Nanobody edits at the surface of a Micrococcaceae monooxygenase

A phenylalanine on the first strand of the target lies near a helix that presents isoleucine, alanine, proline and more phenylalanine, making a largely nonpolar site. The target is an antibiotic biosynthesis monooxygenase from Micrococcaceae, possibly one domain of it, and the binder is a nanobody. Nothing here has been measured: the structures and the effects on binding are all computed.

Target sequence: MILEHARFTIHPGQEQAFEDAYQRLRGTLLQAPGCRSAQLHRSAEHEGVYLLWVGWDTVAHHTDHFPETDQGKEVIATFAPFLAGADVNHFDAEPL

Starting nanobody: QVKLQQSGGGLVQPGGSLRLSCAASESISGVHIMGWYRQAPGNQRELVATITRDGDAMYADSVKGRFTISRDNAKNTVYLQMNNLEPGDTAVYYCNLRIFDADFGHEDYWGQGTQVTVSS

Computed backbone of the complex, before any changes:
């Protein structure tokens, strides 16, 4: 079980449109093979900064398989126009 | 390596119009965004407008209703029509191509920049 930690910086003025787009896509993301959970959070400190937290069975389900699925193609293409930047990392889901 | 060749720009009076063009040296497969950024002296580079492969456009609030981005996929070219220009639009305008990989990582390609000057 892996947690994807995706920190998104959204173009100024596009924040509400991005949030609306996420709400429409959440179901599609959750249908992707190996995806177990998805949550989007606003940064408390910085306008236009978001954390997308996604549970995956393995890193490969996200990095290798997801982009080749219909779900992955749709999610990536929908989010891409909103992104001023992205920083994506993976963590073991089991707490120490 | 893809190259971006810009044309257009120059000096114009307030209320005037200019059209910028940017041609990519090759067609781009996969998820990508083309667009325009601008940078005035002493400021950070800021987004002006973007357009997807399918023609969906996004604009900075400061230019909505005055600027129009478009693209010609057969020519790998993006255009920026700038109307009702104001002194605050004075900047170097950069064409951008952003290509996305599977995990939202991206590479940026930039045009050479063109000066737009709106006389006060």
């Amino acid at each position: 079980m892996i947690l994807e930690h995706a920190r998104f910086t959204i173009h100024p003025g596009q924040e509400q449109a991005f949030e609306d787009a996420y709400q429409r896509l959440r179901g599609t993301l959750l249908q992707a093979p190996g995806c177990r959970s998805a949550q989007l959070h606003r940064s408390a400190e910085h306008e236009g900064v978001y954390l997308l937290w996604v549970g995956w069975d393995t890193v490969a389900h996200h990095t290798d398989h997801f982009p080749e699925t219909d779900q992955g193609k749709e999610v990536i293409a929908t989010f891409a126009p909103f992104l001023a930047g992205a920083d994506v990392n993976h963590f073991d889901a089991e707490p120490l | 390596q893809v190259k971006l060749q810009q044309s257009g720009g120059g000096l114009v009076q307030p209320g005037g119009s200019l059209r910028l063009s940017c041609a990519a040296s090759e067609s781009i497969s996969g998820v990508h965004i083309m667009g325009w950024y601008r940078q005035a002296p002493g400021n950070q580079r800021e987004l002006v407008a973007t357009i997807t492969r399918d023609g969906d456009a996004m604009y900075a609030d400061s230019v909505k209703g005055r600027f129009t981005i478009s693209r010609d996929n057969a020519k790998n070219t993006v255009y920026l029509q700038m109307n009702n220009l104001e002194p605050g639009d004075t900047a170097v305008y950069y064409c951008n191509l952003r290509i996305f990989d599977a995990d939202f990582g991206h590479e940026d390609y930039w045009g050479q920049g063109t000066q737009v000057t709106v006389s006060s």

Numbering runs sequentially along each chain and follows no antibody scheme. At the start, the binder's CDR1 lies against the helix carrying target I76, A80 and P81, and CDR2 reaches target Q14, P81 and F82. From CDR3, F104 meets that strand phenylalanine, target F8, while R98 hydrogen-bonds to the backbone of target L83 and A84. Each design is made from the running best and compared with it.

The first design, I33V in CDR1, ranks higher and becomes the running best. Valine rests on target A80 and P81 just as isoleucine does, so the contacts do not explain the gain. A smaller branched side chain may simply sit more comfortably against this part of the helix.

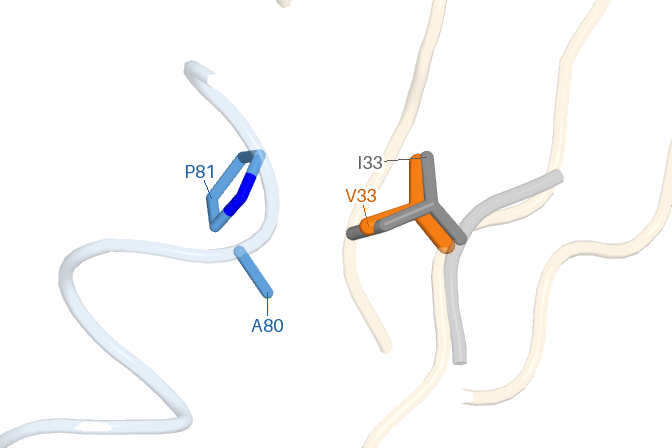
Binder edit I33V beside target A80 and P81, with the old side chain gray, the new one orange and target residues blue. The close-ups each come from a single predicted structure, whose polar contacts are dashed; the text follows the consensus of the predictions, so the two can differ.

A102G/F104Y, in CDR3, is a better predicted binder, and both edits are carried forward. Alanine at 102 packs against target P67, whereas glycine only grazes F66, P67 and I76. Tyrosine keeps the phenylalanine's contacts with target F8, I76, F79 and L83 and adds V88, which binder D103 gives up. Glycine may let the loop settle around the longer aromatic side chain, but the two contributions cannot be separated.

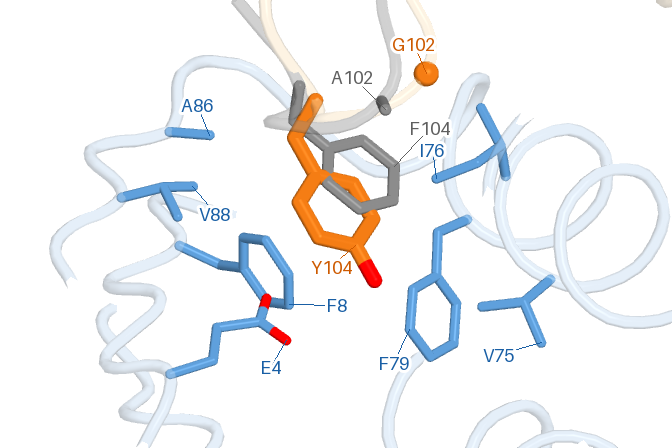
A102G/F104Y, with target residues including F8, I76, F79 and V88.

With Y104I the nanobody is predicted to bind far more weakly, and the edit is dropped. The tyrosine lies among five nonpolar target residues, while the isoleucine variant has no reliable placement on the target. Isoleucine is hydrophobic too, so the likely deficit is shape: a short, branched side chain cannot cover what a flat ring covers.

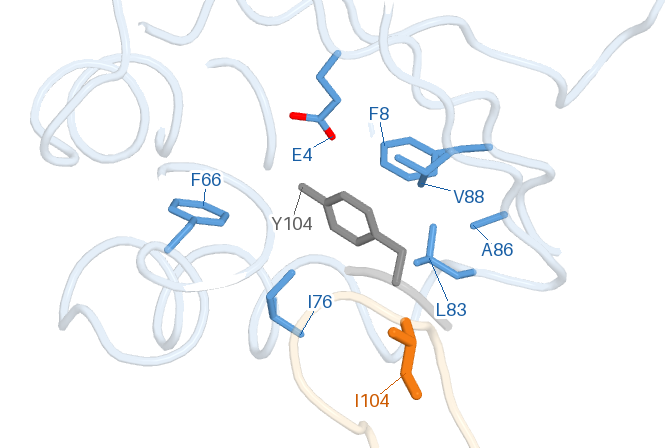
Y104I laid onto the earlier design's pose, near target F8, I76, L83 and V88.

H106F is predicted to boost binding and joins the running best. The histidine only brushes target A84, whereas phenylalanine lies against G85. Glycine leaves the strand's backbone exposed, which plausibly suits a flat, nonpolar ring. The gain comes even though binder D103 now sits near the like charge of target E4.

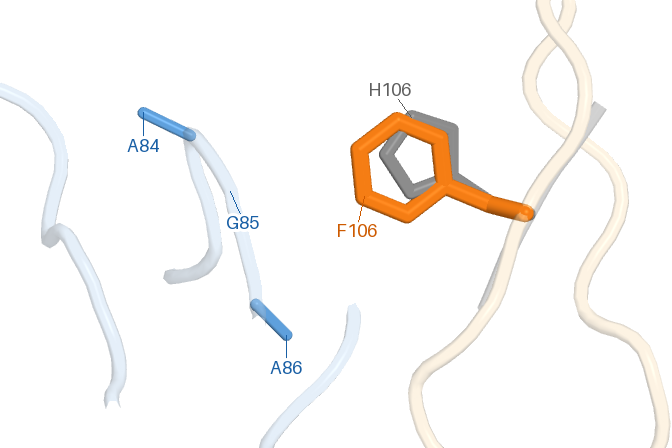
H106F alongside target A84, G85 and A86.

F100A brings a large predicted loss and is not kept. The phenylalanine covers target A80, and with alanine in its place no convincing complex is modelled. One methyl group probably cannot replace the ring over so small a target side chain, and the ring may also brace CDR3.

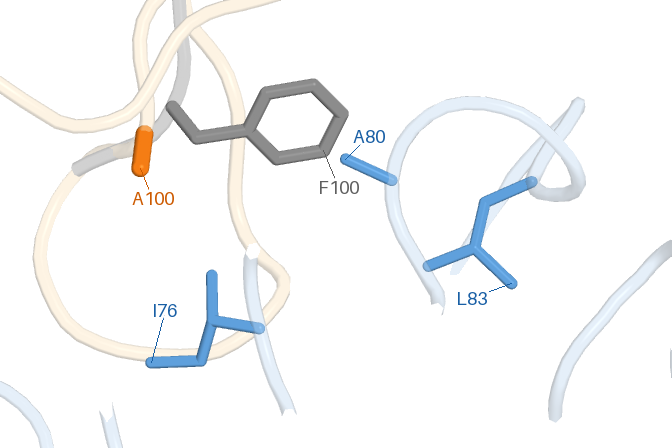
F100A near target I76, A80 and L83.

Back in CDR1, V31I ranks higher and is retained. Both side chains touch target I76 and A77, but CDR3 shifts: binder F100 gains target L83, D103 regains V88 and F106 adds A84, while Y104 loses V88. The extra carbon may fill out the contact with the helix and slightly reseat the nanobody.

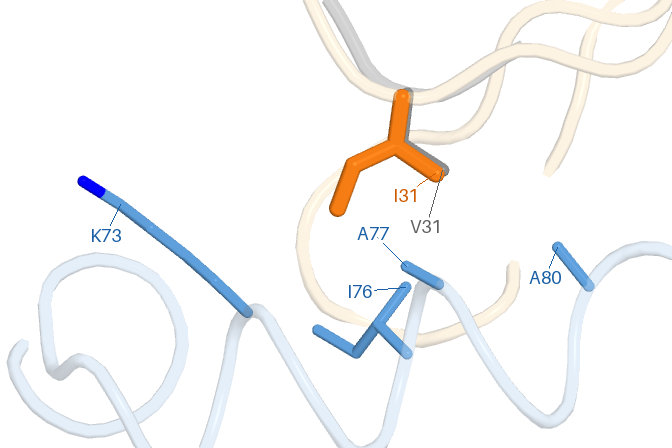
V31I with target K73, I76, A77 and A80.

D101P/D103F/F106S is a much poorer predicted binder, so the running best stands. Before the edits, binder D101 skims target I76, D103 hydrogen-bonds to H62 and touches V88 near E4, and F106 covers A84 and G85. Afterwards the binder has no trustworthy pose. Proline restricts the backbone, phenylalanine adds bulk in place of a hydrogen bond, and serine removes a ring, any of which could be responsible.

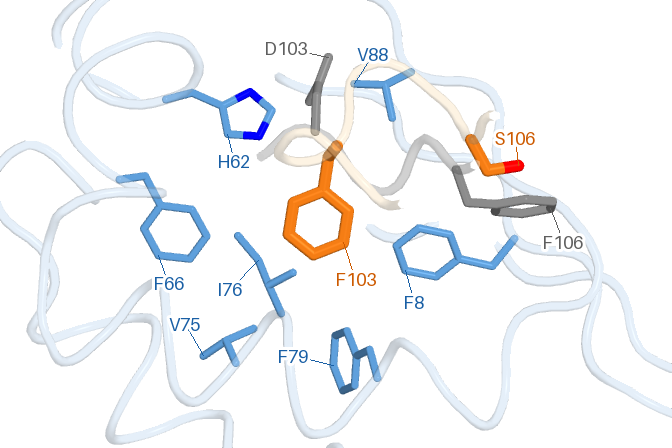
D103F and F106S, with target residues including H62, F66 and V88.

R98K/G105R leaves predicted binding about the same and is not adopted. Arginine at 98 hydrogen-bonds to the backbone of target L83, which lysine scarcely reaches. At 105, where glycine has no steady contact, arginine lies against target A86 and V88, and binder D103 loses V88. A loss at one position may offset a gain at the other, or both edits may matter little.

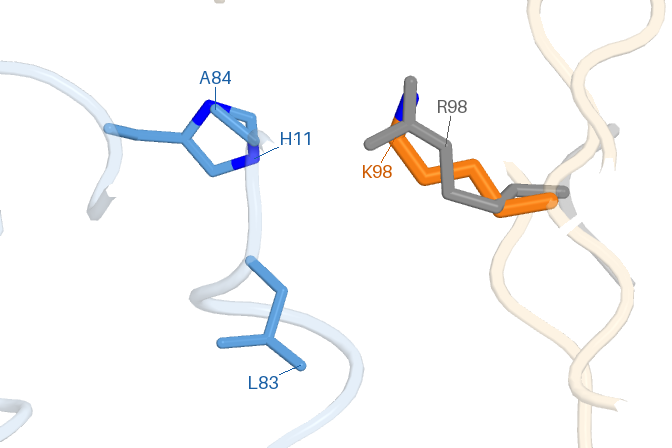
R98K near target H11, L83 and A84.

Y104L ranks far lower and is discarded. Leucine reaches the same target residues as the tyrosine, F8, I76, F79 and L83, but its neighbours suffer: binder F100 loses target L83, D103 loses V88 and F106 loses A84. Together with the isoleucine result, this suggests that the ring both fills the site and holds the surrounding loop in position.

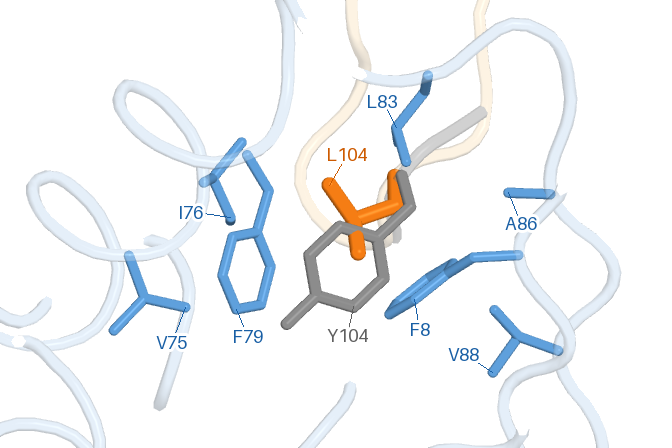
Y104L among target residues including F8, I76, F79 and L83.

M58Y/R98Y/D101L is predicted to diminish binding sharply, and none of its edits is kept. In the running best, M58 of CDR2 fits against target Q14, P81 and F82, R98 bonds to the L83 backbone, and D101 is marginal at I76. The variant finds no dependable binding position. A rigid ring may not fit where methionine bends, and tyrosine is a poor mimic of arginine's guanidinium, but no single cause is isolated.

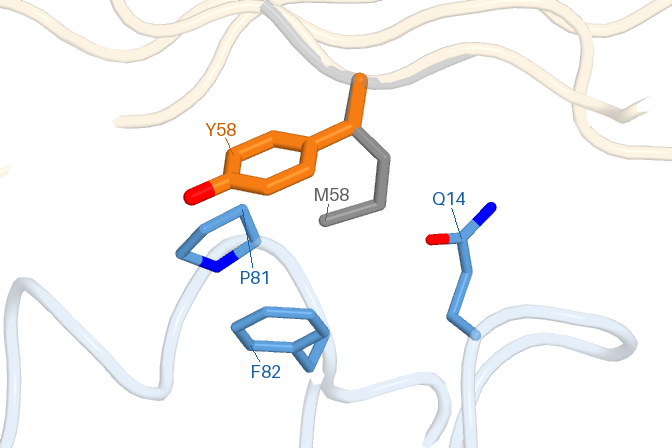
M58Y laid onto the earlier design's pose, beside target Q14, P81 and F82.

D56T/D103T/G105R is predicted to bind more tightly and becomes the running best. Position 56, in CDR2, has no steady target contact with either side chain. Threonine at 103 packs against target H62 and T63, giving up the aspartate's hydrogen bond to H62 and its contact with V88, but also removing the negative charge near E4. Arginine at 105 hydrogen-bonds to the backbone of target V88, where glycine offers no lasting contact. Less repulsion and a new hydrogen bond are both plausible reasons, though the credit belongs to the set.

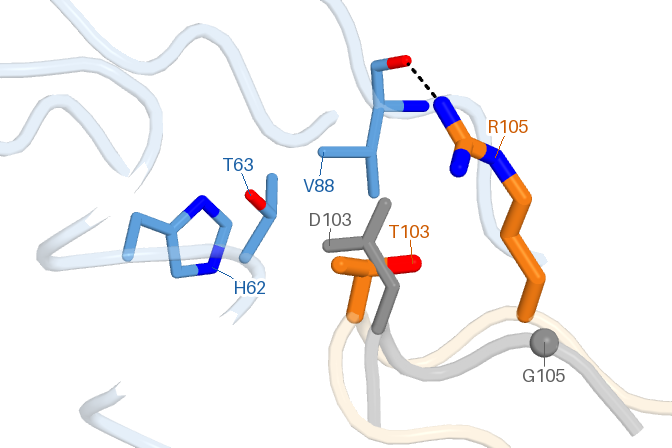
D103T and G105R with target H62, T63 and V88.

T52P/Y104L gives a predicted loss and is set aside. Proline at binder position 52 touches target P81, as threonine does. At 104, leucine keeps target F8, I76 and F79 but trades V75 for A80 and L83. The result fits a preference for an aromatic ring here, although the drop is smaller than with Y104L alone. The proline and the changed background both complicate that comparison.

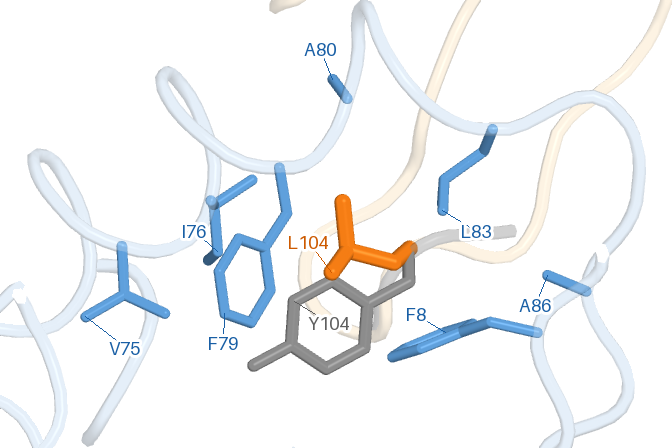
Y104L with target residues including F8, V75, I76, F79 and A80.

The F106L design is a far poorer predicted binder, so phenylalanine stays. The ring covers target A84 and G85, whereas leucine holds no consistent contact. Binder Y104 also loses target V75, and R105 its hydrogen bond to V88. New hydrogen bonds, from R98 to the target A84 backbone and from the G102 backbone to target H62, do not make up for this. The strand seems to want a broad nonpolar face, which neither leucine nor the smaller, more polar histidine supplies.

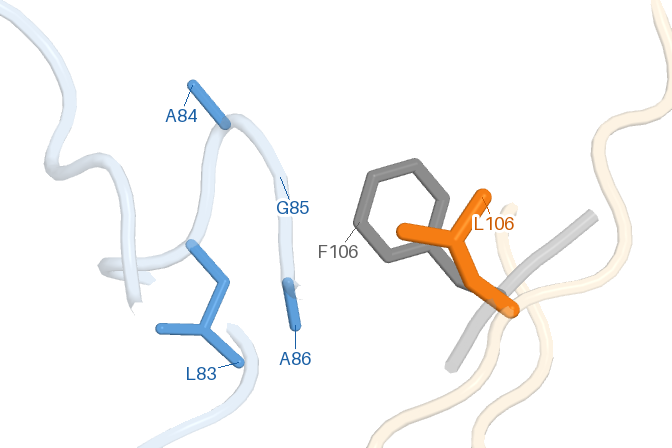
F106L beside target L83, A84, G85 and A86.

T50W/T52S/G102T ranks much lower and is not carried forward. In CDR2, tryptophan at 50 packs against target P81, which the threonine hardly meets, while serine at 52 loses its hold on that proline. Threonine at 102 packs on target P67 in place of glycine's glancing contacts. Elsewhere, binder V33 loses target A80, F100 loses L83 and T103 loses H62. Added bulk at 50 or 102 may be levering the binder out of position.

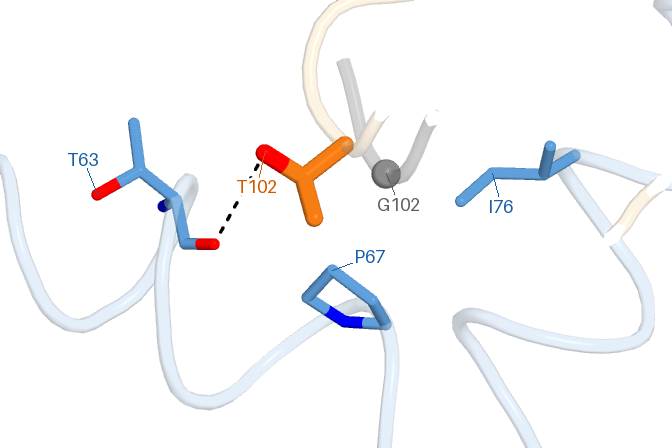
G102T near target T63, P67 and I76.

M58L makes essentially no difference to the ranking, and methionine is kept. Leucine preserves the contacts with target Q14, P81 and F82 and loses only H11. This edge of the site appears to accept either medium-sized aliphatic side chain.

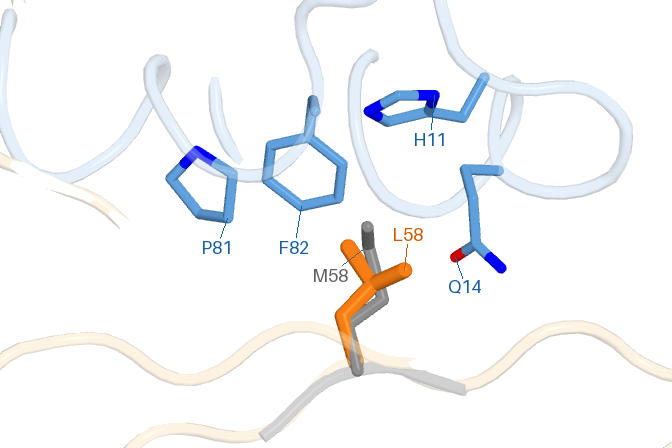
M58L with target H11, Q14, P81 and F82.

For V33I/R98G/G102S the outcome is a steep predicted loss, and the running best is unchanged. The variant cannot be placed with confidence, whereas its parent has V33 on target A80 and P81, R98 bonded to the L83 backbone, and G102 grazing H62, F66, P67 and I76. Isoleucine at 33 is compatible with the starting complex, so suspicion falls more on removing the arginine or crowding position 102, though neither is tested alone.

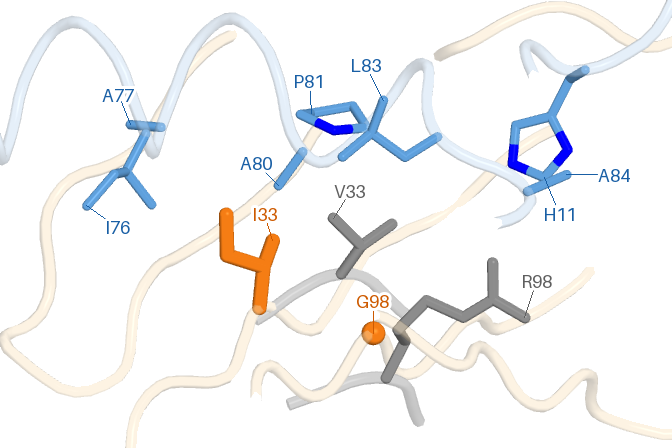
V33I and R98G, with target residues including A80, P81, L83 and A84.

I31F/Y104N/F106T is predicted to bind much more weakly and is rejected. In the parent, I31 meets target I76 and A77, Y104 meets F8, V75, I76 and F79, and F106 meets A84 and G85. The variant yields no credible pose. Replacing two rings with small polar side chains probably strips away too much nonpolar contact, and the effect of phenylalanine at 31 cannot be read separately.

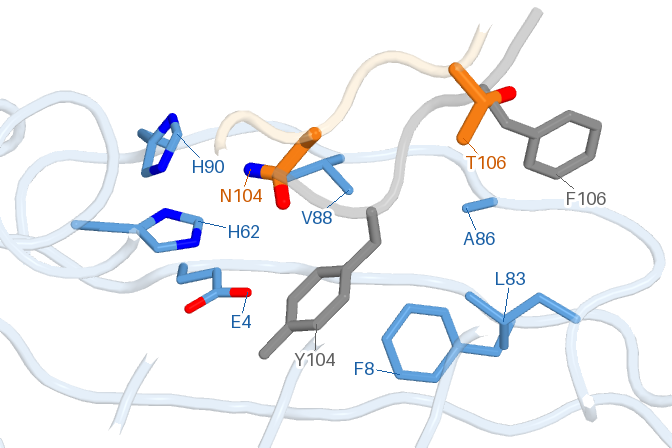
Y104N and F106T laid onto the earlier design's pose, with target residues including F8, L83, A86 and V88.

The best design overall carries V31I/I33V/D56T/A102G/D103T/F104Y/G105R/H106F. It ranks far higher than the start, and its interface is predicted with confidence.

Final nanobody: QVKLQQSGGGLVQPGGSLRLSCAASESISGIHVMGWYRQAPGNQRELVATITRDGTAMYADSVKGRFTISRDNAKNTVYLQMNNLEPGDTAVYYCNLRIFDGTYRFEDYWGQGTQVTVSS

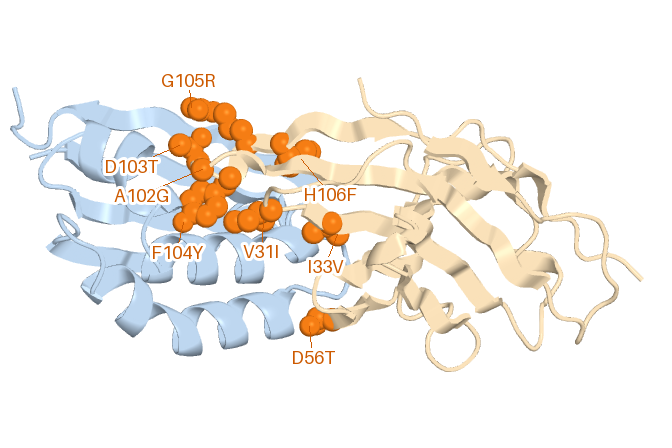
The whole final complex, with the target pale blue, the binder pale orange and the side chains that differ from the start as orange spheres.

The predictions favor three aromatic side chains in CDR3: Y104 among target F8, V75, I76 and F79, F100 over A80 and L83, and F106 on A84 and G85. Along the target helix they favor branched aliphatic residues, isoleucine at binder position 31 and valine at 33. Methionine or leucine serves at 58, against target Q14, P81 and F82.

Around that nonpolar core, the favored design has R98 and R105 hydrogen-bonding to the target backbone at L83 and V88, glycine at 102, and a neutral threonine at 103 in place of an acid near target E4. These preferences are less certain, since each comes from combined edits. The predictions argue most clearly against giving up the rings at 100, 104 and 106, even for another hydrophobic side chain, and more tentatively against adding bulk at 50, 58 or 102.